Client: The target is the DUF3795 domain-containing protein from Methanomicrobiales.

Target sequence: MTHLSPLLIAPCGINCGLCIAYLREKNRCPGCRTEDAGSLNAYCARCRLRQCEDRTGEYCYECAGYPCTRLKRLDKRYAKYRTSVLENLREIRERGVAEFVEQEKVRWTCPECGNILSMHRDRCLHCGRTW

Starting minibinder sequence: SKAKRLLKKIIDAGDKIEKALDKLEGTPEAPSPDVAFEFMMLIMNVEDAYDDGDGTTDEDLNAIKSSLKKLKKEMPKKLQPAVDTLIDKLDEIQ

The two are predicted to dock like this:
């Protein structure tokens, strides 16, 4: 069973629903919009993009300095995971987060078993199919 | 600068270790998926701790090194020397 939600889309454009820490069976991360920061790993708990005071809305594109150096750094780092936070944010701004999530379901569903793929792996966590 | 070049070497070494972990996937030597993920997050923390520069950089790097030492024990033995080298580079940049 797959479930992606607008609440799992970080202000920076990361889809926490595709994160291995959210998808794993034990010690699961609730997504970085959680009210319980103590439940996050050290990177996300300290993340300046998550805690940014310059953002005036739900997403980083609602900041006068967009795209900032921290966001560009994250974008470059995630390129190897076939993810662009800048492209995600552009799609969210242009089409809305609900439509973005529906497209993420199309992109990130394992064709073999129907479970959600992780952006952090090139194999399905459930069935092992490469993709 | 020297610090910038060393930071780049640290990030590059981290990327090589991540790649090596990815290549073990599907083999008997593969660590749990959590090991590769936690390692990636620690490397991202190094870059952010240095670039954000808010007066806690050394404290943050010390915590990262402690976490790397613990995580190393869960990594394939053939990669542990590379993690030790990475920790040495983190000592050097401080």
């Amino acid at each position: 069973m797959t479930h992606l939600s607008p609440l799992l889309i970080a202000p920076c454009g990361i889809n926490c629903g595709l994160c291995i820490a959210y998808l794993r069976e034990k010690n699961r991360c609730p997504g970085c919009r959680t009210e319980d920061a103590g439940s996050l790993n050290a990177y996300c708990a300290r993340c300046r993009l998550r805690q940014c005071e310059d953002r005036t809305g739900e997403y980083c594109y609602e900041c006068a300095g967009y795209p900032c150096t921290r966001l560009k750094r994250l974008d470059k780092r995630y390129a190897k995971y076939r993810t662009s936070v800048l492209e995600n944010l552009r799609e969210i701004r242009e089409r809305g987060v609900a439509e973005f999530v529906e497209q993420e379901k199309v992109r990130w569903t394992c064709p073999e078993c129907g479970n959600i793929l992780s952006m952090h792996r090139d194999r399905c966590l459930h069935c092992g199919r490469t993709w | 600068s020297k610090a910038k070049r060393l930071l780049k070497k640290i990030i590059d070494a981290g990327d090589k270790i991540e790649k090596a972990l990815d290549k073990l996937e599907g083999t008997p030597e593969a660590p749990s998926p959590d090991v590769a993920f936690e390692f990636m997050m620690l490397i991202m923390n190094v870059e952010d701790a240095y670039d954000d520069g808010d007066g806690t950089t050394d404290e943050d790097l010390n915590a990262i090194k402690s976490s790397l030492k613990k995580l190393k024990k869960e990594m394939p033995k053939k990669l542990q020397p590379a993690v030790d080298t990475l920790i040495d580079k983190l000592d050097e940049i401080q």

Every structure here, like every gain, loss or tie, is computed rather than measured.

The first mutant combines p.Asn45Phe and p.Asp52Trp in the binder's second helix. Asn45 rests against target Tyr43, and Asp52 forms salt bridges with target Arg70 and Arg73. How does it fare?

Consultant: It scores far below the start, which remains the incumbent. No reliable binding arrangement is predicted. Bulky rings may not fit here, but neither mutation can be blamed individually.

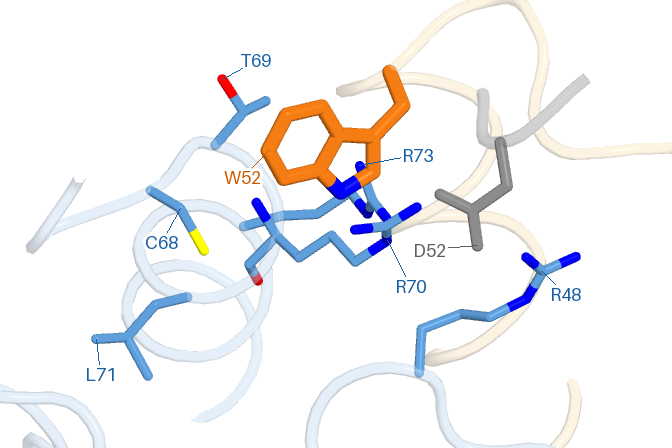
Binder p.Asp52Trp overlaid on the earlier pose near target Arg48, Arg70 and Arg73, with the old side chain gray, the new orange and target residues blue. Each close-up shows one of several predicted models, with close polar atoms joined by dashes; the text counts only contacts that most of the models share.

Client: What about p.Met40Ile? This helix 2 methionine lies against target Tyr81 and His120.

Consultant: The mutant scores level with the incumbent and is not kept. Ile40 retains Tyr81 but loses His120, suggesting that a shorter hydrophobic side chain suffices.

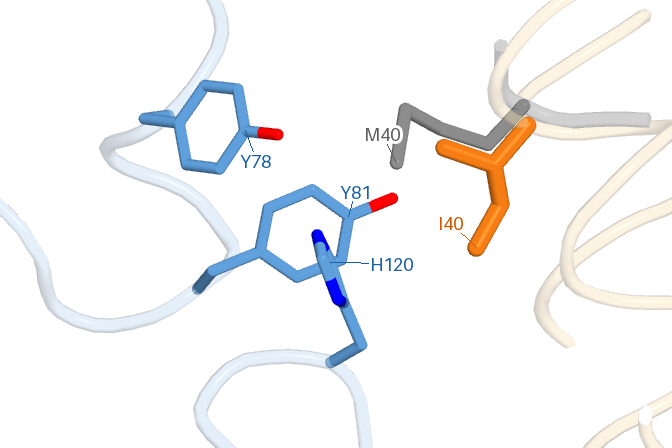
Binder p.Met40Ile beside target Tyr78, Tyr81 and His120.

Client: And p.Asp52Glu, lengthening the acid that pairs with target Arg70 and Arg73?

Consultant: It is computed to be neutral, so Asp52 stays. Glu52 preserves those salt bridges and leans on target Arg48 and Arg70, but the extra reach apparently adds little.

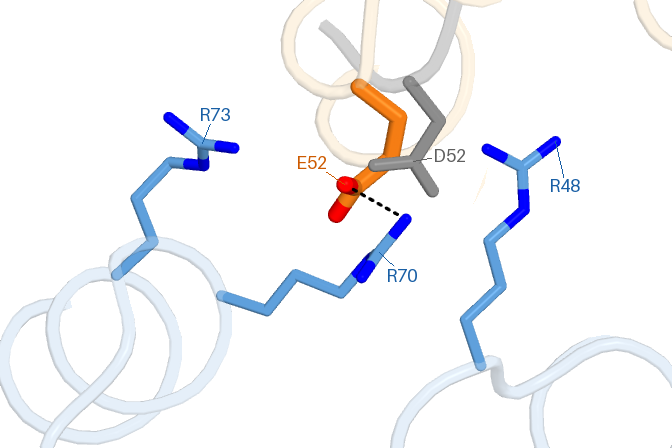
Binder p.Asp52Glu with target Arg48, Arg70 and Arg73.

Client: Next come p.Asp48Pro and p.Asp52Pro. Binder Asp48 hydrogen-bonds to target Tyr43 and pairs with Arg73, while binder Asp52 engages target Arg70 and Arg73.

Consultant: The pair scores below the incumbent and is dropped. Pro48 has only a backbone hydrogen bond with target Arg70, and Pro52 has no lasting contact. Proline removes the charge and lacks the amide hydrogen a helix needs, so both effects may contribute.

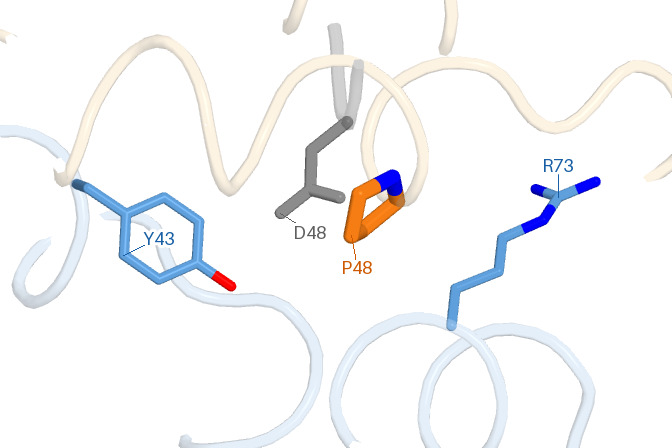
Binder p.Asp48Pro near target Tyr43 and Arg73.

Client: How about p.Glu18Asp with p.Phe37Asp? Glu18, in helix 1, pairs with target Lys80 and hydrogen-bonds to Tyr81. Phe37, in helix 2, nestles against target Cys19, Ile20, Ala21 and His120.

Consultant: Together they are computed to be unfavorable, and the incumbent stands. The binder shifts, with Asp18 just grazing target Arg121, and Asp37 touching target Ile20 and pairing with Arg121. Lost aromatic packing is a plausible cause, though the shorter acid at 18 could also matter.

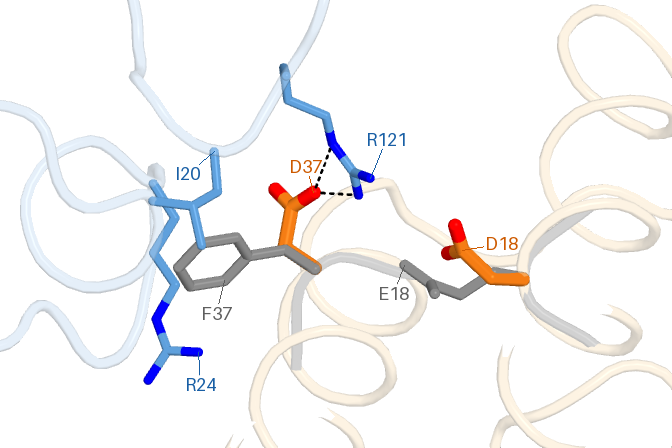
Binder p.Phe37Asp and p.Glu18Asp near target Ile20, Arg24 and Arg121, with the old binder overlaid on the new pose.

Client: What does p.Leu42Val do? Leu42, in helix 2, has no consistent contact with the target.

Consultant: This mutant scores above the start and becomes the incumbent. Val42 sits against target Tyr43. Elsewhere, binder Asp22 and Asp34 gain salt bridges to target Lys80 and Arg121 respectively, while binder Asp15 loses its bridge to Lys80. The smaller side chain may let the helix settle differently, so any benefit could be spread across the interface.

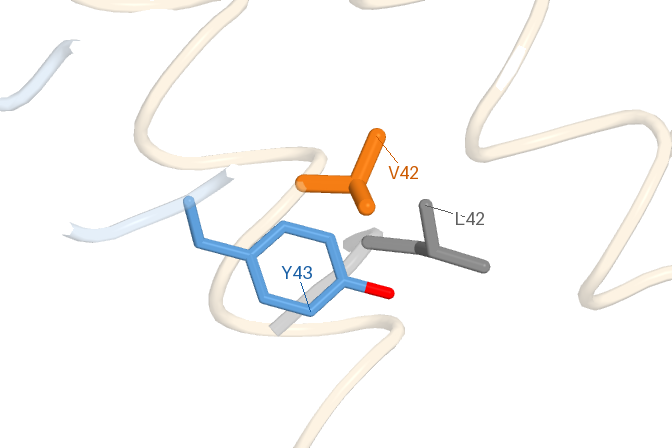
Binder p.Leu42Val beside target Tyr43.

Client: Then p.Pro33Asp, early in helix 2, where the proline touches target Arg121?

Consultant: It scores about the same, and Pro33 is retained. Asp33 keeps that contact and adds a salt bridge to Arg121. Such a pair may barely repay the cost of displacing water from its charges.

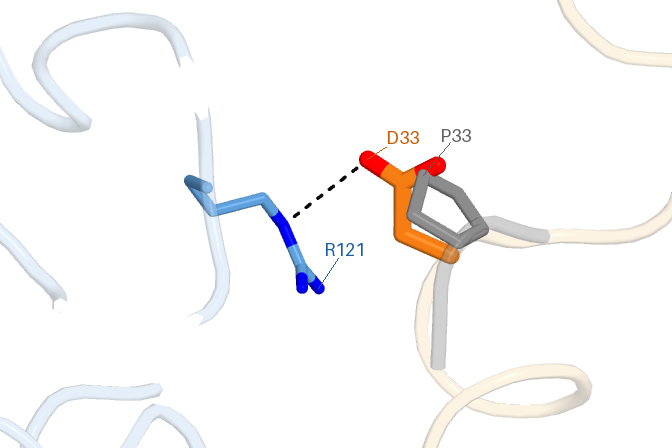
Binder p.Pro33Asp beside target Arg121.

Client: In the incumbent's helix 2, Glu47 forms salt bridges with target Arg73 and Arg77. What happens with p.Glu47Asp?

Consultant: The computed effect is neutral, so Glu47 stays. Asp47 still touches Arg73 but pairs only with Arg77. Gains elsewhere, including binder Met44 against target Tyr78, may compensate.

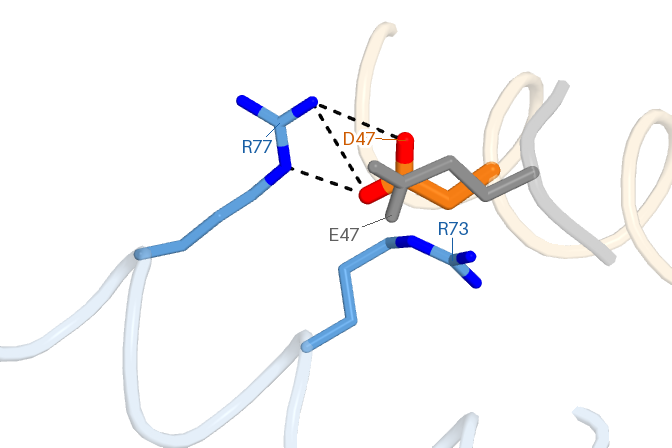
Binder p.Glu47Asp with target Arg73 and Arg77.

Client: And p.Asp22Gln with p.Glu47Trp? Asp22, in helix 1, pairs with target Lys80, and Glu47 with those same arginines.

Consultant: The mutant roughly ties with the incumbent and is set aside. Gln22 only brushes target His120, and Trp47 lies against target Arg77. The binder moves, and its Asp15 trades target Arg77 for Lys80, so the charged contacts seem able to rearrange.

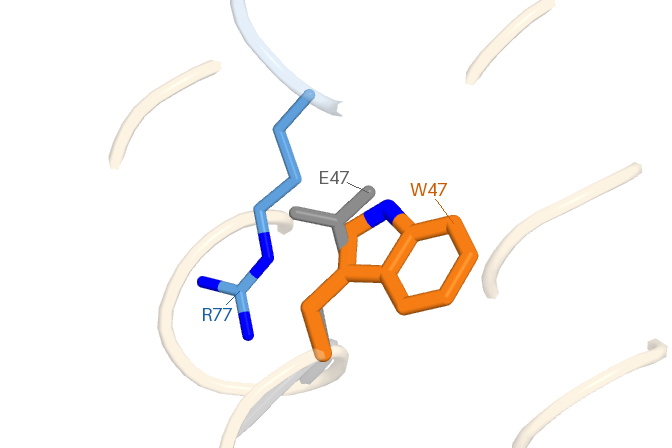
Binder p.Glu47Trp near target Arg77, with the old binder overlaid on the new pose.

Client: Next is p.Asp52Lys, reversing the charge of a residue now paired with target Arg48 and Arg70.

Consultant: It is computed to be favorable and is carried forward. Lys52 has no persistent target contact. Binder Glu38 gains a hydrogen bond to target Tyr43, and binder Asp48 settles against target Arg70, while some other salt bridges disappear. The contacts do not clearly explain the gain, but an acid at 52 appears dispensable.

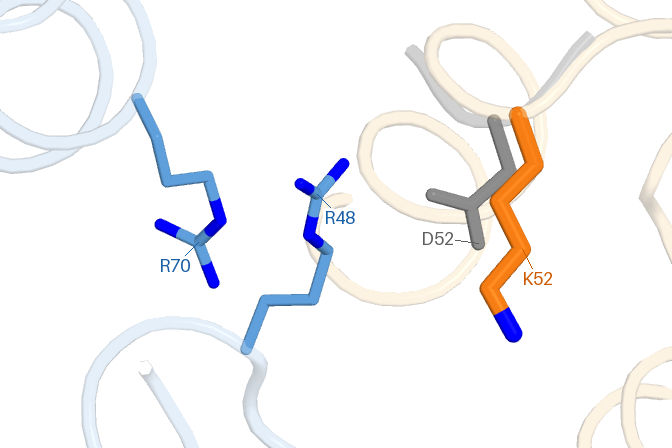
Binder p.Asp52Lys near target Arg48 and Arg70.

Client: What of p.Asp48Phe? Binder Asp48 now hydrogen-bonds to the backbone of target Arg48 and forms a salt bridge with target Arg70.

Consultant: That scores far below the incumbent, so Asp48 stays. Phe48 lies against target Arg46, Cys47 and Arg48, and binder Asn45 loses its hydrogen bond to the backbone of target Tyr43. Packing by a ring probably cannot replace the carboxylate's polar interactions.

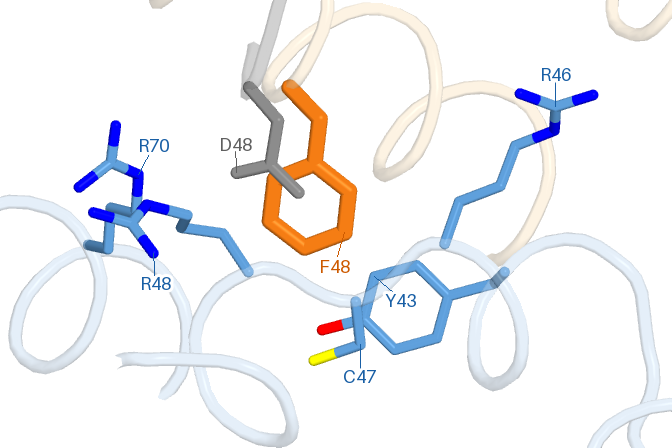
Binder p.Asp48Phe among target Tyr43, Arg46, Cys47, Arg48 and Arg70.

Client: How do p.Asp34Gln and p.Met44Glu fare in helix 2? Asp34 pairs with target Arg24 and Arg121, and Met44 rests on target Arg70, Leu74 and Arg77.

Consultant: They are computed to be unfavorable and are discarded. Gln34 makes only glancing contacts. Glu44 forms salt bridges with target Arg70 and Arg77 but loses Leu74. That spot may prefer a nonpolar side chain despite the surrounding charge, although the change at 34 could share the blame.

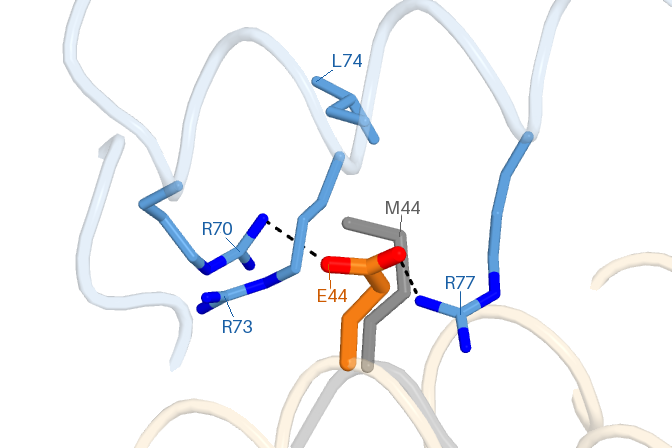
Binder p.Met44Glu among target Arg70, Arg73, Leu74 and Arg77.

Client: Now take p.Glu25Lys with p.Asp34Leu. Glu25, in a binder loop, sits near the similarly charged target Asp122, and binder Asp34 bridges target Arg24 and Arg121.

Consultant: The combination scores above the incumbent and replaces it. Lys25 makes no stable target contact, while Leu34 rests on target Ile20. Relief of repulsion and new hydrophobic packing are both plausible reasons, and this mutant cannot separate them.

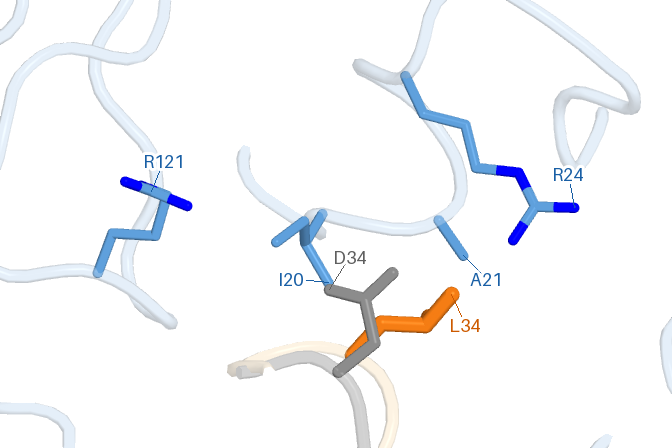
Binder p.Asp34Leu near target Ile20, Ala21, Arg24 and Arg121.

Client: What about p.Phe37Asp alone? The ring currently contacts target Cys19, Tyr43 and His120.

Consultant: It is computed to be strongly unfavorable, and Phe37 is kept. Asp37 hydrogen-bonds to target Tyr81 and pairs with Arg121, but binder Glu38 and Val42 lose interactions with target Tyr43. The ring likely both fills this site and steadies its neighbors.

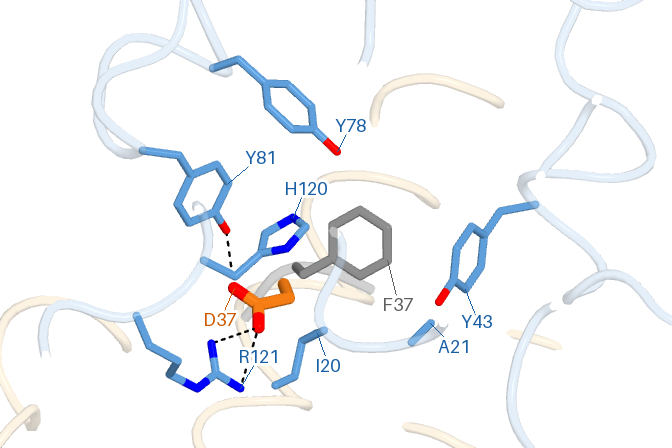
Binder p.Phe37Asp amid target Ile20, Tyr43, Tyr81, His120 and Arg121.

Client: And p.Met40Tyr, where the methionine now fits against target Arg77, Tyr78 and Tyr81?

Consultant: The mutant scores far below the incumbent and is dropped. Tyr40 keeps Arg77 and Tyr81 and hydrogen-bonds to target Lys80, but loses Tyr78. Since isoleucine is tolerated in the starting design, the trouble may be the bulk and rigidity of the ring.

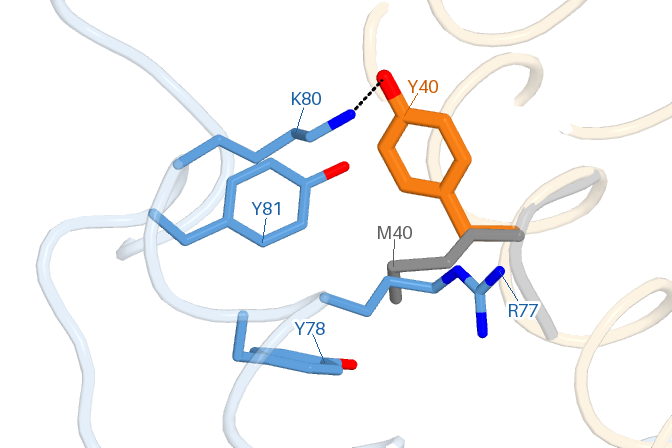
Binder p.Met40Tyr with target Arg77, Tyr78, Lys80 and Tyr81.

Client: Next are p.Pro33Trp and p.Val42Leu. Pro33 touches target Ile20 and Arg121, and binder Val42 touches target Tyr43.

Consultant: They score below the incumbent, so neither is adopted. Trp33 contacts only target Arg121, and binder Leu34 loses target Ile20. Leu42 still reaches Tyr43, so that contact alone is no explanation. The result fits the earlier preference for valine, but tryptophan may also contribute.

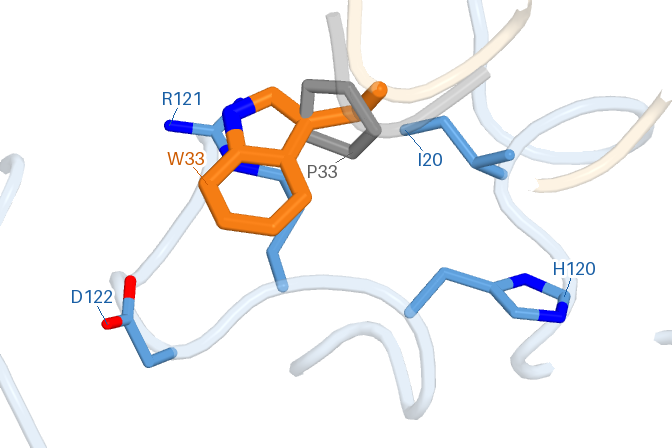
Binder p.Pro33Trp near target Ile20, His120, Arg121 and Asp122.

Client: What does p.Phe37Asn do, putting a neutral amide where the ring meets target Cys19, Tyr43 and His120?

Consultant: It is computed to be highly unfavorable, leaving the incumbent in place. Asn37 hydrogen-bonds to target Tyr78 and His120, while binder Asp48 loses its bond to the backbone of target Arg48. With aspartate and asparagine both faring poorly, lost hydrophobic bulk is a likelier cause than charge alone.

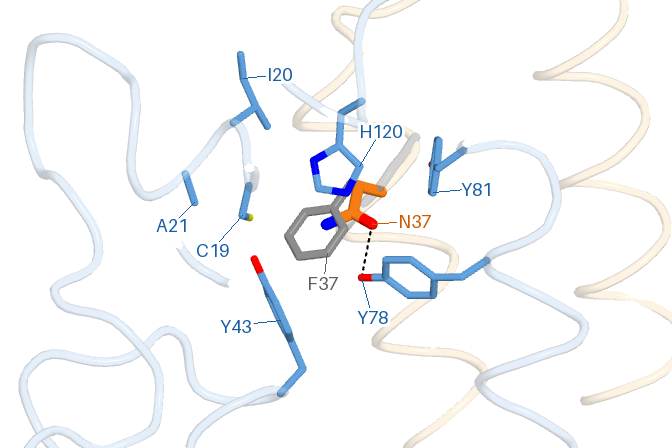
Binder p.Phe37Asn amid target Cys19, Tyr43, Tyr78 and His120.

Client: Which design ranks highest overall?

Consultant: The one carrying p.Glu25Lys, p.Asp34Leu, p.Leu42Val and p.Asp52Lys. It scores far above the start, and its interface is predicted with confidence.

Its sequence is: SKAKRLLKKIIDAGDKIEKALDKLKGTPEAPSPLVAFEFMMVIMNVEDAYDKGDGTTDEDLNAIKSSLKKLKKEMPKKLQPAVDTLIDKLDEIQ

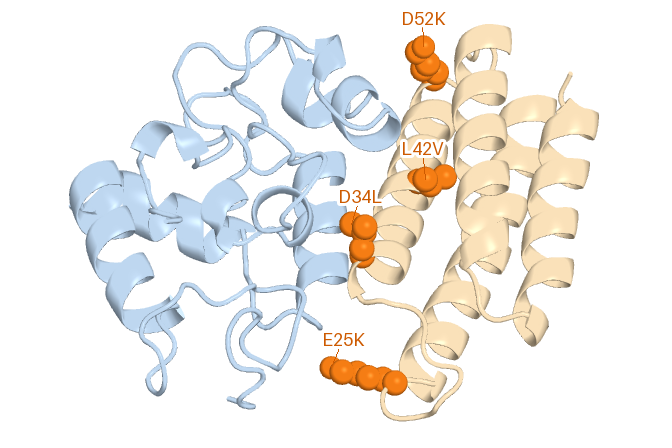
The whole final complex, with the target pale blue, the binder pale orange and side chains that differ from the start as orange spheres.

Client: So what does this target want from a binder?

Consultant: The predictions favor a helix with a hydrophobic center and well-placed acids around it. Binder position 37 needs a large nonpolar side chain, here phenylalanine, against target Cys19, Tyr43 and His120. Position 40 suits methionine or isoleucine near target Tyr81, and 44 probably suits a nonpolar chain reaching target Leu74. Binder Glu38, Met41, Val42 and Asn45 gather around target Tyr43, with valine preferred over leucine at 42.

Among the binder's acids, Asp48 has the strongest support, engaging target Arg70 and the backbone of target Arg48. Binder Asp15, Glu18 and Asp22 face target Arg77 and Lys80, binder Glu47 and Asp51 meet the arginines of that same target stretch, and helix 3 acids pair with target Arg46. Yet more salt bridges do not reliably improve predicted binding. Position 47 tolerates change, lysine is favored over aspartate at 52, and Lys25 with Leu34 is favored as a pair.

The predictions argue against small polar residues at 37, tyrosine at 40 and phenylalanine at 48. With less certainty, because these appear only in combinations, they also discourage prolines at 48 and 52, glutamate at 44, and bulky rings at 33, 45 and 52.